# A nanobody at the surface of nicotinate-nucleotide adenylyltransferase

The target was nicotinate-nucleotide adenylyltransferase from Aliagarivorans.

Target sequence: MQLIFGGSFDPIHQGHIQSALALLAHLNASSVSFIPNALSPLKQRQSLSPESRRALLELSLAPYPALSLDWREVQRGGSSYTVDTLRQLRREQPQQSLVFVMGQDSFNQLRRWREWQQLTDYAHLLVMARPGYQPDYPEPLAQWLAPRKVEQADSLRDSEAGKVYFCQLPPYPVSSTELREACAAGNWQWASDYLSAEVVNYIQQQGLYQGSA

Starting nanobody, numbered sequentially along the chain: EVQLQASGGGLVQAGGSLRLSCAASGRDFSIYNMAWFRQAPGKEREFVTAINSYDGSTSYTDSVKGRFTISRDNAKNTVYLEMNSLKPEDTAVYYCATGYYFFGDPKRWPKFVDYWGQGTQVTVSS

Backbone model:
């Protein structure tokens, strides 16, 4: 079983890493691949260079052998679609149980994703649900979800794809936006609660996030 | 409701031993790191030991290394603290705690605890 974390990771932080490690333990999974998206042209002009993004990810993941970086979406260029990434991963690993991990807010907006109904043709979905959060999903999402929803993590091991599992996790204590703002304000003591010393040093030395977001 | 029930405290002579246990109820805690903290009279709550959910690795504050041992039983949702060679300075209320976000300086970890136990008193007489 391999877990897939997508997102912009701008920056990646210990909330992402500790959630990935908790899910490895809960699912008894083998590894996690972090697959950063290609940023839109507008976001790219307001964000770090690809080299700096990659360096932060590598520094952040280095202490954790089970966590790895997959740069394919950035290398591919253009618009990043999760369905294309999952299709590629399925072709490379025809029989692996693949689990795409996503946040509750992203799942609430799943219908905006390209070919969202076909995502489960290639992987399972795991939704990091907040404790006590139980929305009524609108159609057609609710109808699509009902036959795919499973209540037990072990059900994800029975097949390579096709299931949706809601895992209740405590919310992240931080966002990437808050961290970018802290770096711009020079609040390094606060940032060090969520970023390693190596990461904070790199941000400082390279002058990253010194503009307004 | 989530509850952490700590037990096994009491009065013991210096050089003696105690075993604390902390039983969790209300959910599966296999995804959580488990920890023991302690608070002596007039002092702030301090980190004692933790066990990582991911790989079972352990950490200890320097004053207890080699004397205390943390372990966990996920089937029973229980964490244990074996305390040997007890000293009068070990006298405190011992709290078990859970969280999955333990990173960096242990002095900051109390603010990232998701659930606290009620605590159990340990008194070491000289």

All structures and changes in binding were computed predictions, and none was checked by experiment.

## CDR3 beside target Gln14 and Asp193

Candidate 1 introduced Tyr101→Ser/Phe103→Asn into the binder's CDR3 and ranked far lower than the starting design, which served as the baseline. Tyr101 had rested against target Gln14, Gln18, Pro173 and Tyr194, and Phe103 against target Gln14, Asp193, Leu195 and Ser196. With both rings replaced by small polar groups, the nanobody could not be placed reliably. Lost packing surface was a likely cause.

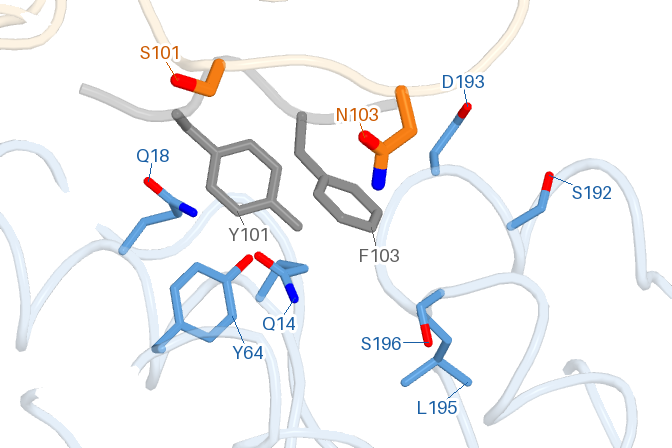
Tyr101→Ser/Phe103→Asn overlaid on the baseline pose near target Gln14, Gln18 and Asp193, with old side chains gray, new ones orange and target residues blue. Only one of the repeated predictions is pictured each time, with dashes for its possible hydrogen bonds; the text follows the consensus of the predictions, so the two can differ.

Candidate 2, Phe103→Val/Asp114→Pro, came out behind in the prediction. Its binding position was uncertain, so only the old contacts offered clues. Valine may have been too short to fill the ring's place beside target Leu195, while proline may have strained the loop where binder Asp114 had met target Pro170.

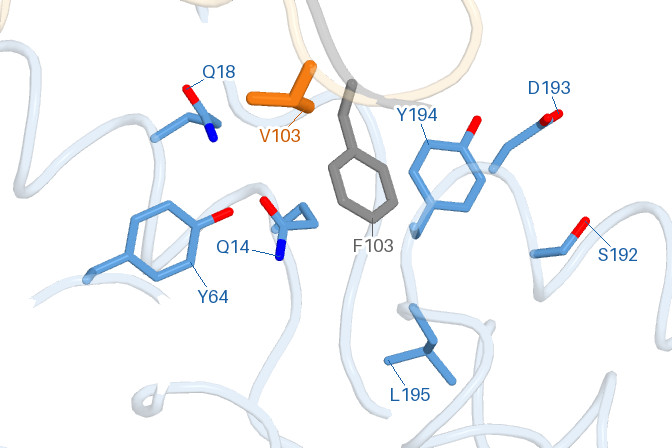
Phe103→Val overlaid on the baseline pose near target Gln14, Asp193 and Leu195.

## The loops around target His26 and Gln18

Candidate 3 combined Ile31→Phe/Tyr101→Leu/Phe103→Trp, and predicted binding was greatly improved. In CDR1, Ile31 had touched only target His26, whereas phenylalanine also reached Ala22, Cys167, Leu169 and Pro170, a largely nonpolar patch suited to a ring. Binder Trp103 kept its predecessor's partners, added target Tyr194 and hydrogen-bonded to the backbone of Asp193, which a phenylalanine side chain cannot do. Binder Leu101 settled against target Gln18 and Tyr172, and Tyr54 lost contact with target Leu24. No single mutation could be credited, and all three entered the new baseline.

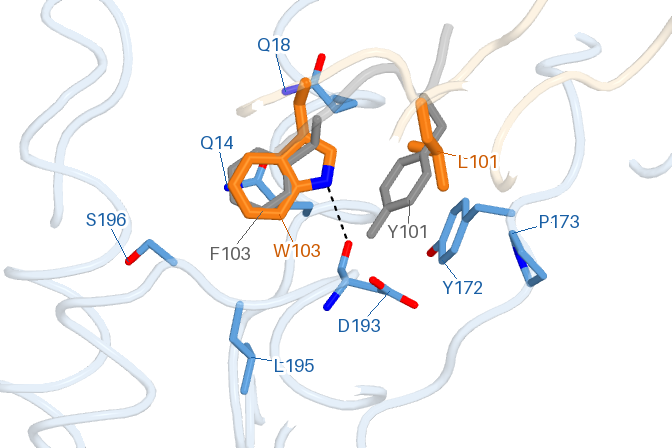
Tyr101→Leu/Phe103→Trp among target Gln14, Gln18, Tyr172 and Asp193.

With Phe31→Tyr/Tyr54→Trp/Leu101→Ile, candidate 4 ranked lower than that baseline. Tyr31 gained a hydrogen bond to the backbone of target Gln168 but gave up Cys167 and Pro170. The larger ring at CDR2 position 54 still reached only target Leu21, and Ile101 exchanged target Tyr172 for Pro173. The added hydrogen bond apparently did not make up for the altered packing.

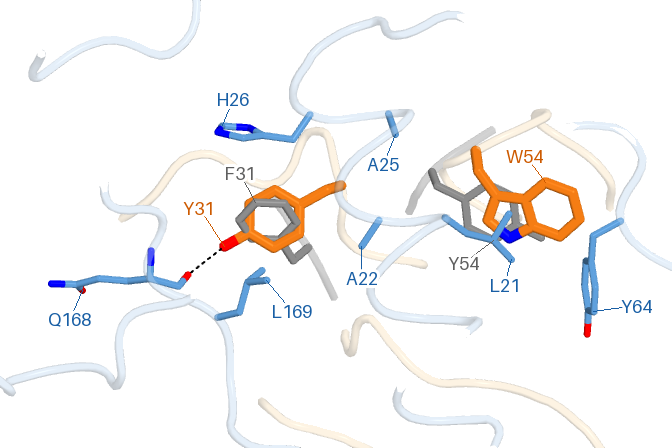
Phe31→Tyr/Tyr54→Trp near target Leu21, His26 and Gln168.

Predicted affinity was much lower for candidate 5, Phe31→Leu/Leu101→Tyr. Leu31 held on to target Ala22 and His26 but missed Cys167, Leu169 and Pro170. The restored Tyr101 recovered its original partners in place of target Tyr172, and binder Tyr100 picked up target Leu169. Since Trp103 was still present, the result suggested that Phe31, Leu101 or both mattered in their own right.

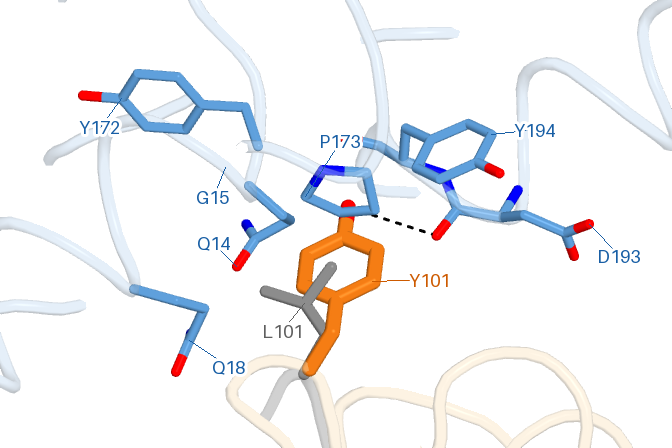
Leu101→Tyr beside target Gln18, Tyr172, Pro173 and Tyr194.

## Target Pro170 and the Ser192–Tyr194 stretch

Candidate 6 carried Tyr54→Asp/Tyr100→Met/Leu101→Glu and was predicted to destabilize the complex severely. In the baseline, binder Tyr100 lay on target Pro170 and hydrogen-bonded to Ser19, a bond methionine was poorly equipped to replace. No dependable pose emerged. The new carboxylates may also have been costly to strip of water beside target Leu21 and Tyr172.

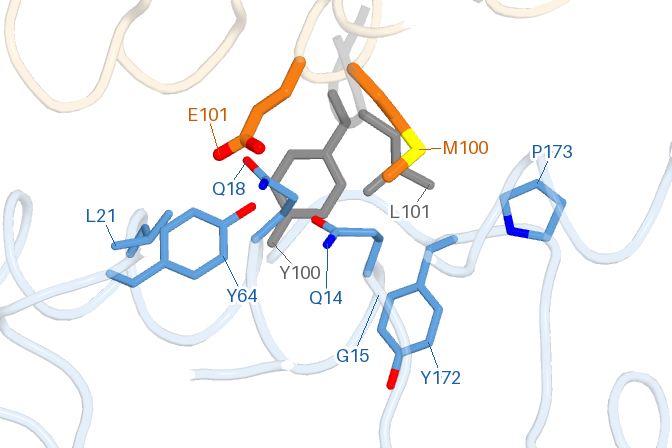
Tyr100→Met/Leu101→Glu overlaid on the baseline pose near target Gln18, Tyr172 and Pro173.

Tyr100→Ser/Arg108→His left candidate 7 far behind in the prediction. The model could not settle on an arrangement. Serine kept a hydroxyl but lacked the ring that had covered target Pro170, and histidine probably lacked the reach that had let Arg108 hydrogen-bond to the backbone of target Ser192.

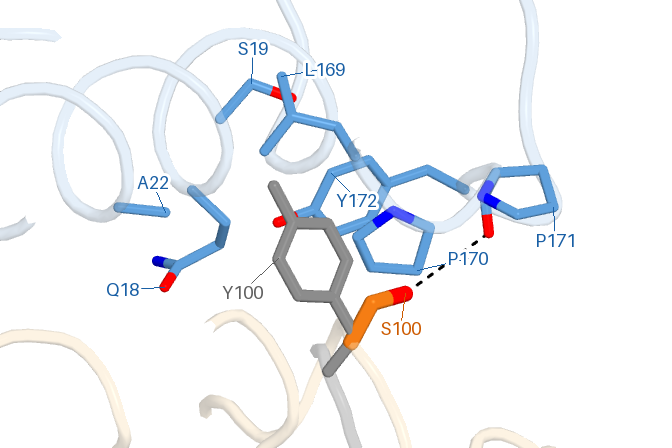
Tyr100→Ser near target Ser19, Ala22 and Pro170.

Candidate 8, Tyr32→His/Phe112→Ala, ranked much lower. Binder Tyr32 had leaned on target Pro170, and Phe112 on target Asp193 and Tyr194. Shrinking both plausibly weakened two parts of the interface at once, although the modelled complex was too uncertain to show this.

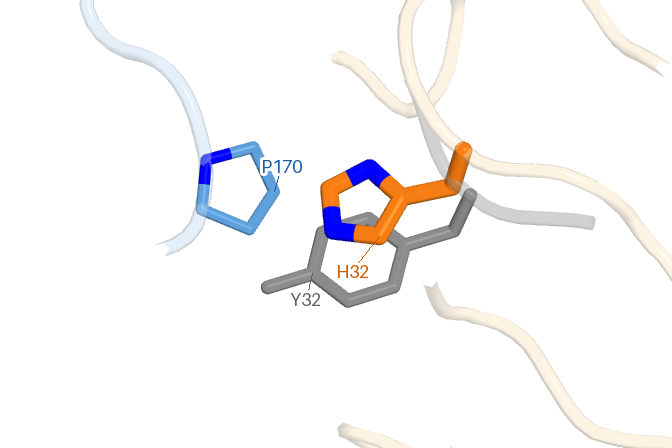
Tyr32→His beside target Pro170.

In candidate 9, Tyr100→Asp/Leu101→Glu, predicted binding was sharply reduced. Adjacent negative charges replaced side chains that had contacted target Gln18, Ser19, Pro170 and Tyr172, none of which offered a positive charge in return. That mismatch was a reasonable explanation, though there was no trustworthy pose to support it.

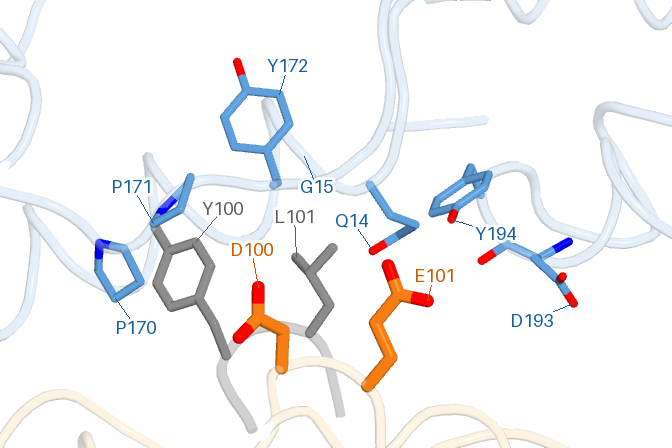
Tyr100→Asp/Leu101→Glu overlaid on the baseline pose near target Pro170, Tyr172 and Asp193.

Candidate 10 brought together Tyr54→Leu/Arg108→Lys/Lys111→Gly and came out far behind in the prediction. Glycine removed the side chain that had formed a salt bridge with target Asp193. Lysine at binder position 108 preserved the charge but perhaps not the hydrogen-bond geometry at target Ser192, and leucine changed the surface facing target Leu21. The placement was unreliable, and these effects could not be separated.

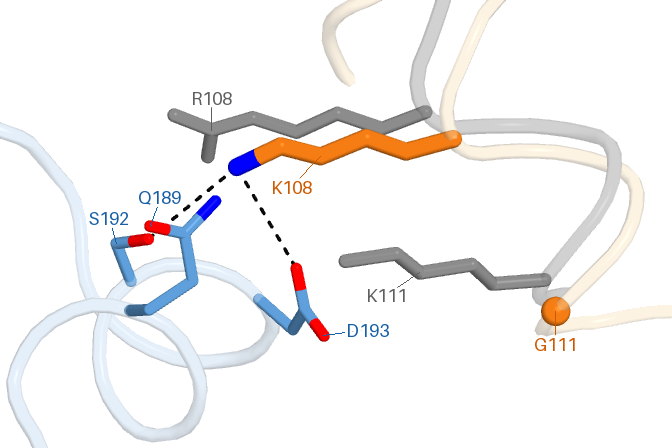
Arg108→Lys/Lys111→Gly near target Gln189, Ser192 and Asp193.

## The surface between target Gln18 and Tyr172

Candidate 11 carried Tyr100→Phe/Asp105→Pro and was predicted to stabilize the complex markedly. Without the hydroxyl, binder residue 100 lost its hydrogen bond to target Ser19, but the ring now lay against Gln18, Ala22 and Tyr172 as well as Pro170. A buried hydroxyl must give up its bonds to water, so a plain ring may have fitted at less cost. Position 105 had no lasting target contact before or after, though proline could have stiffened CDR3. Binder Phe112 lost its contact with target Tyr194. Both mutations joined the baseline, their separate contributions unknown.

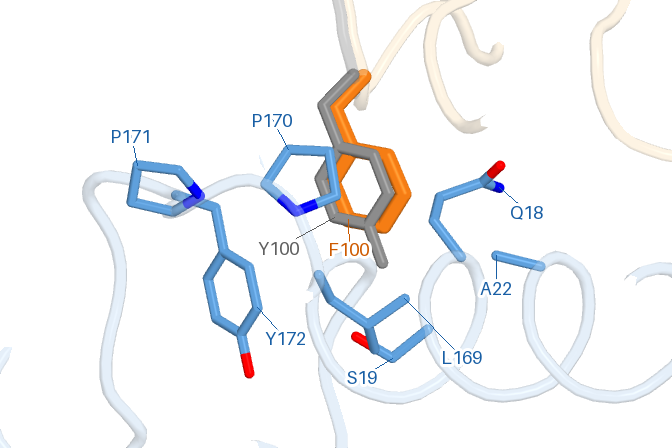
Tyr100→Phe among target Gln18, Ser19, Ala22, Pro170 and Tyr172.

Candidate 12, Phe31→Leu/Leu101→Phe, ranked far lower than the updated baseline. Leu31 again reached only target Ala22 and His26. Phe101 kept target Gln18 and Tyr172 but left Tyr194, which leucine had touched in this baseline, for Gly15, Pro170 and Pro171. Binder Phe100 shifted from target Gln18 and Tyr172 to Ser19 and Leu169, suggesting that the neighboring rings competed for space. A new contact between binder Arg27 and target Pro131 evidently did not compensate.

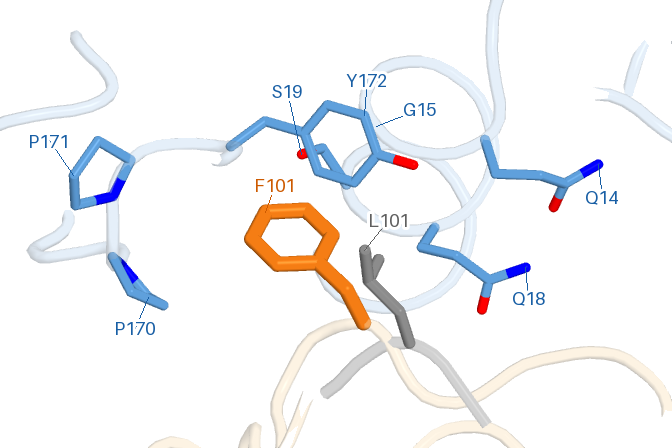
Leu101→Phe near target Gly15, Gln18, Pro171 and Tyr172.

## Along the CDR3 loop

Predicted affinity was higher for candidate 13, Trp109→Tyr/Pro110→Glu. Neither position touched the target consistently before or after, so the contacts did not explain the gain. A change in loop shape or flexibility was one possibility. Both mutations were carried into the baseline.

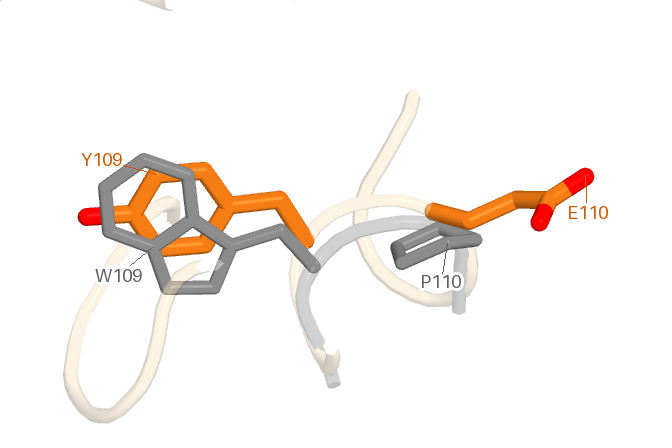
Trp109→Tyr/Pro110→Glu, with no target residue near enough to be drawn.

With Leu101→Ala/Phe112→Val, candidate 14 showed reduced predicted binding. Ala101 kept target Tyr172 and gained Pro173 but lost Gln18 and Tyr194, while Val112 left target Asp193 and only grazed Pro173. Elsewhere, binder Phe100 lost target Gln18, and binder Trp103 and Arg108 lost their hydrogen bonds to the target backbone, gaining instead a hydrogen bond to target Gln14 and packing against Asp193, respectively. The larger side chains therefore seemed to have helped position their neighbors.

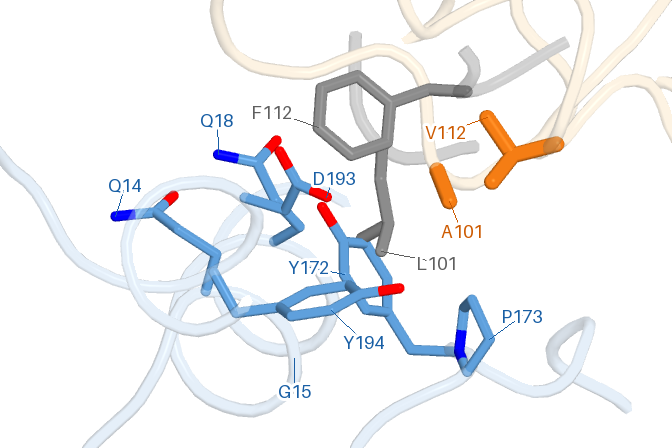
Leu101→Ala/Phe112→Val near target Gln18, Tyr172, Pro173 and Asp193.

Candidate 15, Tyr32→Pro/Leu101→Tyr/Trp103→Phe, fell far behind in the prediction. It yielded no reliable picture of the complex. Proline removed the ring that had met target Pro170, phenylalanine could not reproduce tryptophan's hydrogen bond to target Asp193, and tyrosine may have crowded binder Phe100. Any of these could have contributed.

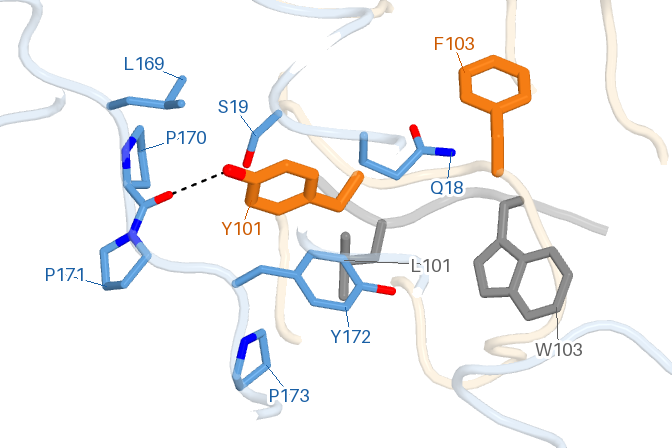
Leu101→Tyr/Trp103→Phe with target Gln18, Pro170, Tyr172 and Pro173.

## The interface as a whole

Candidate 13 was the best design overall, ranking far higher than the start, with a confidently modelled interface. It carried Ile31→Phe/Tyr100→Phe/Tyr101→Leu/Phe103→Trp/Asp105→Pro/Trp109→Tyr/Pro110→Glu.

Final sequence: EVQLQASGGGLVQAGGSLRLSCAASGRDFSFYNMAWFRQAPGKEREFVTAINSYDGSTSYTDSVKGRFTISRDNAKNTVYLEMNSLKPEDTAVYYCATGFLFWGPPKRYEKFVDYWGQGTQVTVSS

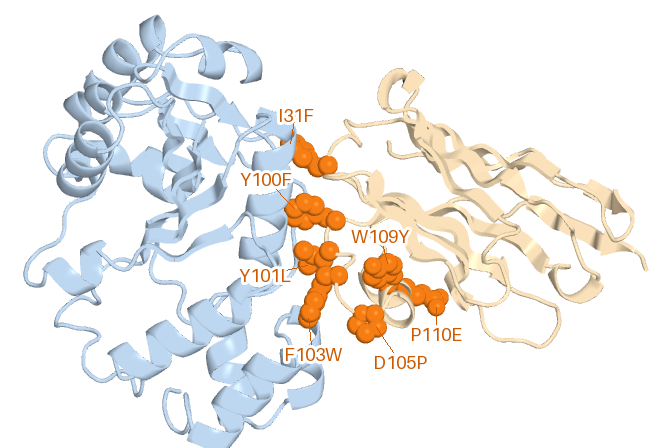
The whole final complex, with the target pale blue, the binder pale orange and side chains that differ from the start as orange spheres.

The predictions favored hydrophobic side chains of particular shapes. Binder Phe31 spanned the target patch from Ala22 and His26 to Cys167, Leu169 and Pro170. Phe100 and the medium-sized Leu101 shared the surface around target Gln18 and Tyr172. Trp103 combined broad packing with a hydrogen bond to the backbone of target Asp193.

Around these, the favored designs kept long, positive side chains at binder positions 108 and 111, both forming salt bridges with target Asp193 in the final model. They also kept rings at 32, 54 and 112, against target Pro170, Leu21 and Asp193, respectively. Binder Pro105, Tyr109 and Glu110 accompanied predicted gains without steady target contact.

Because every candidate changed several residues, the cautions rested on combinations. The predictions disfavored designs that shrank the contacting rings, put acidic residues at 100 or 101, or disturbed the Arg108 and Lys111 pair. Once Phe31 and Leu101 were in place, they also disfavored designs with leucine or tyrosine at 31, or a ring at 101.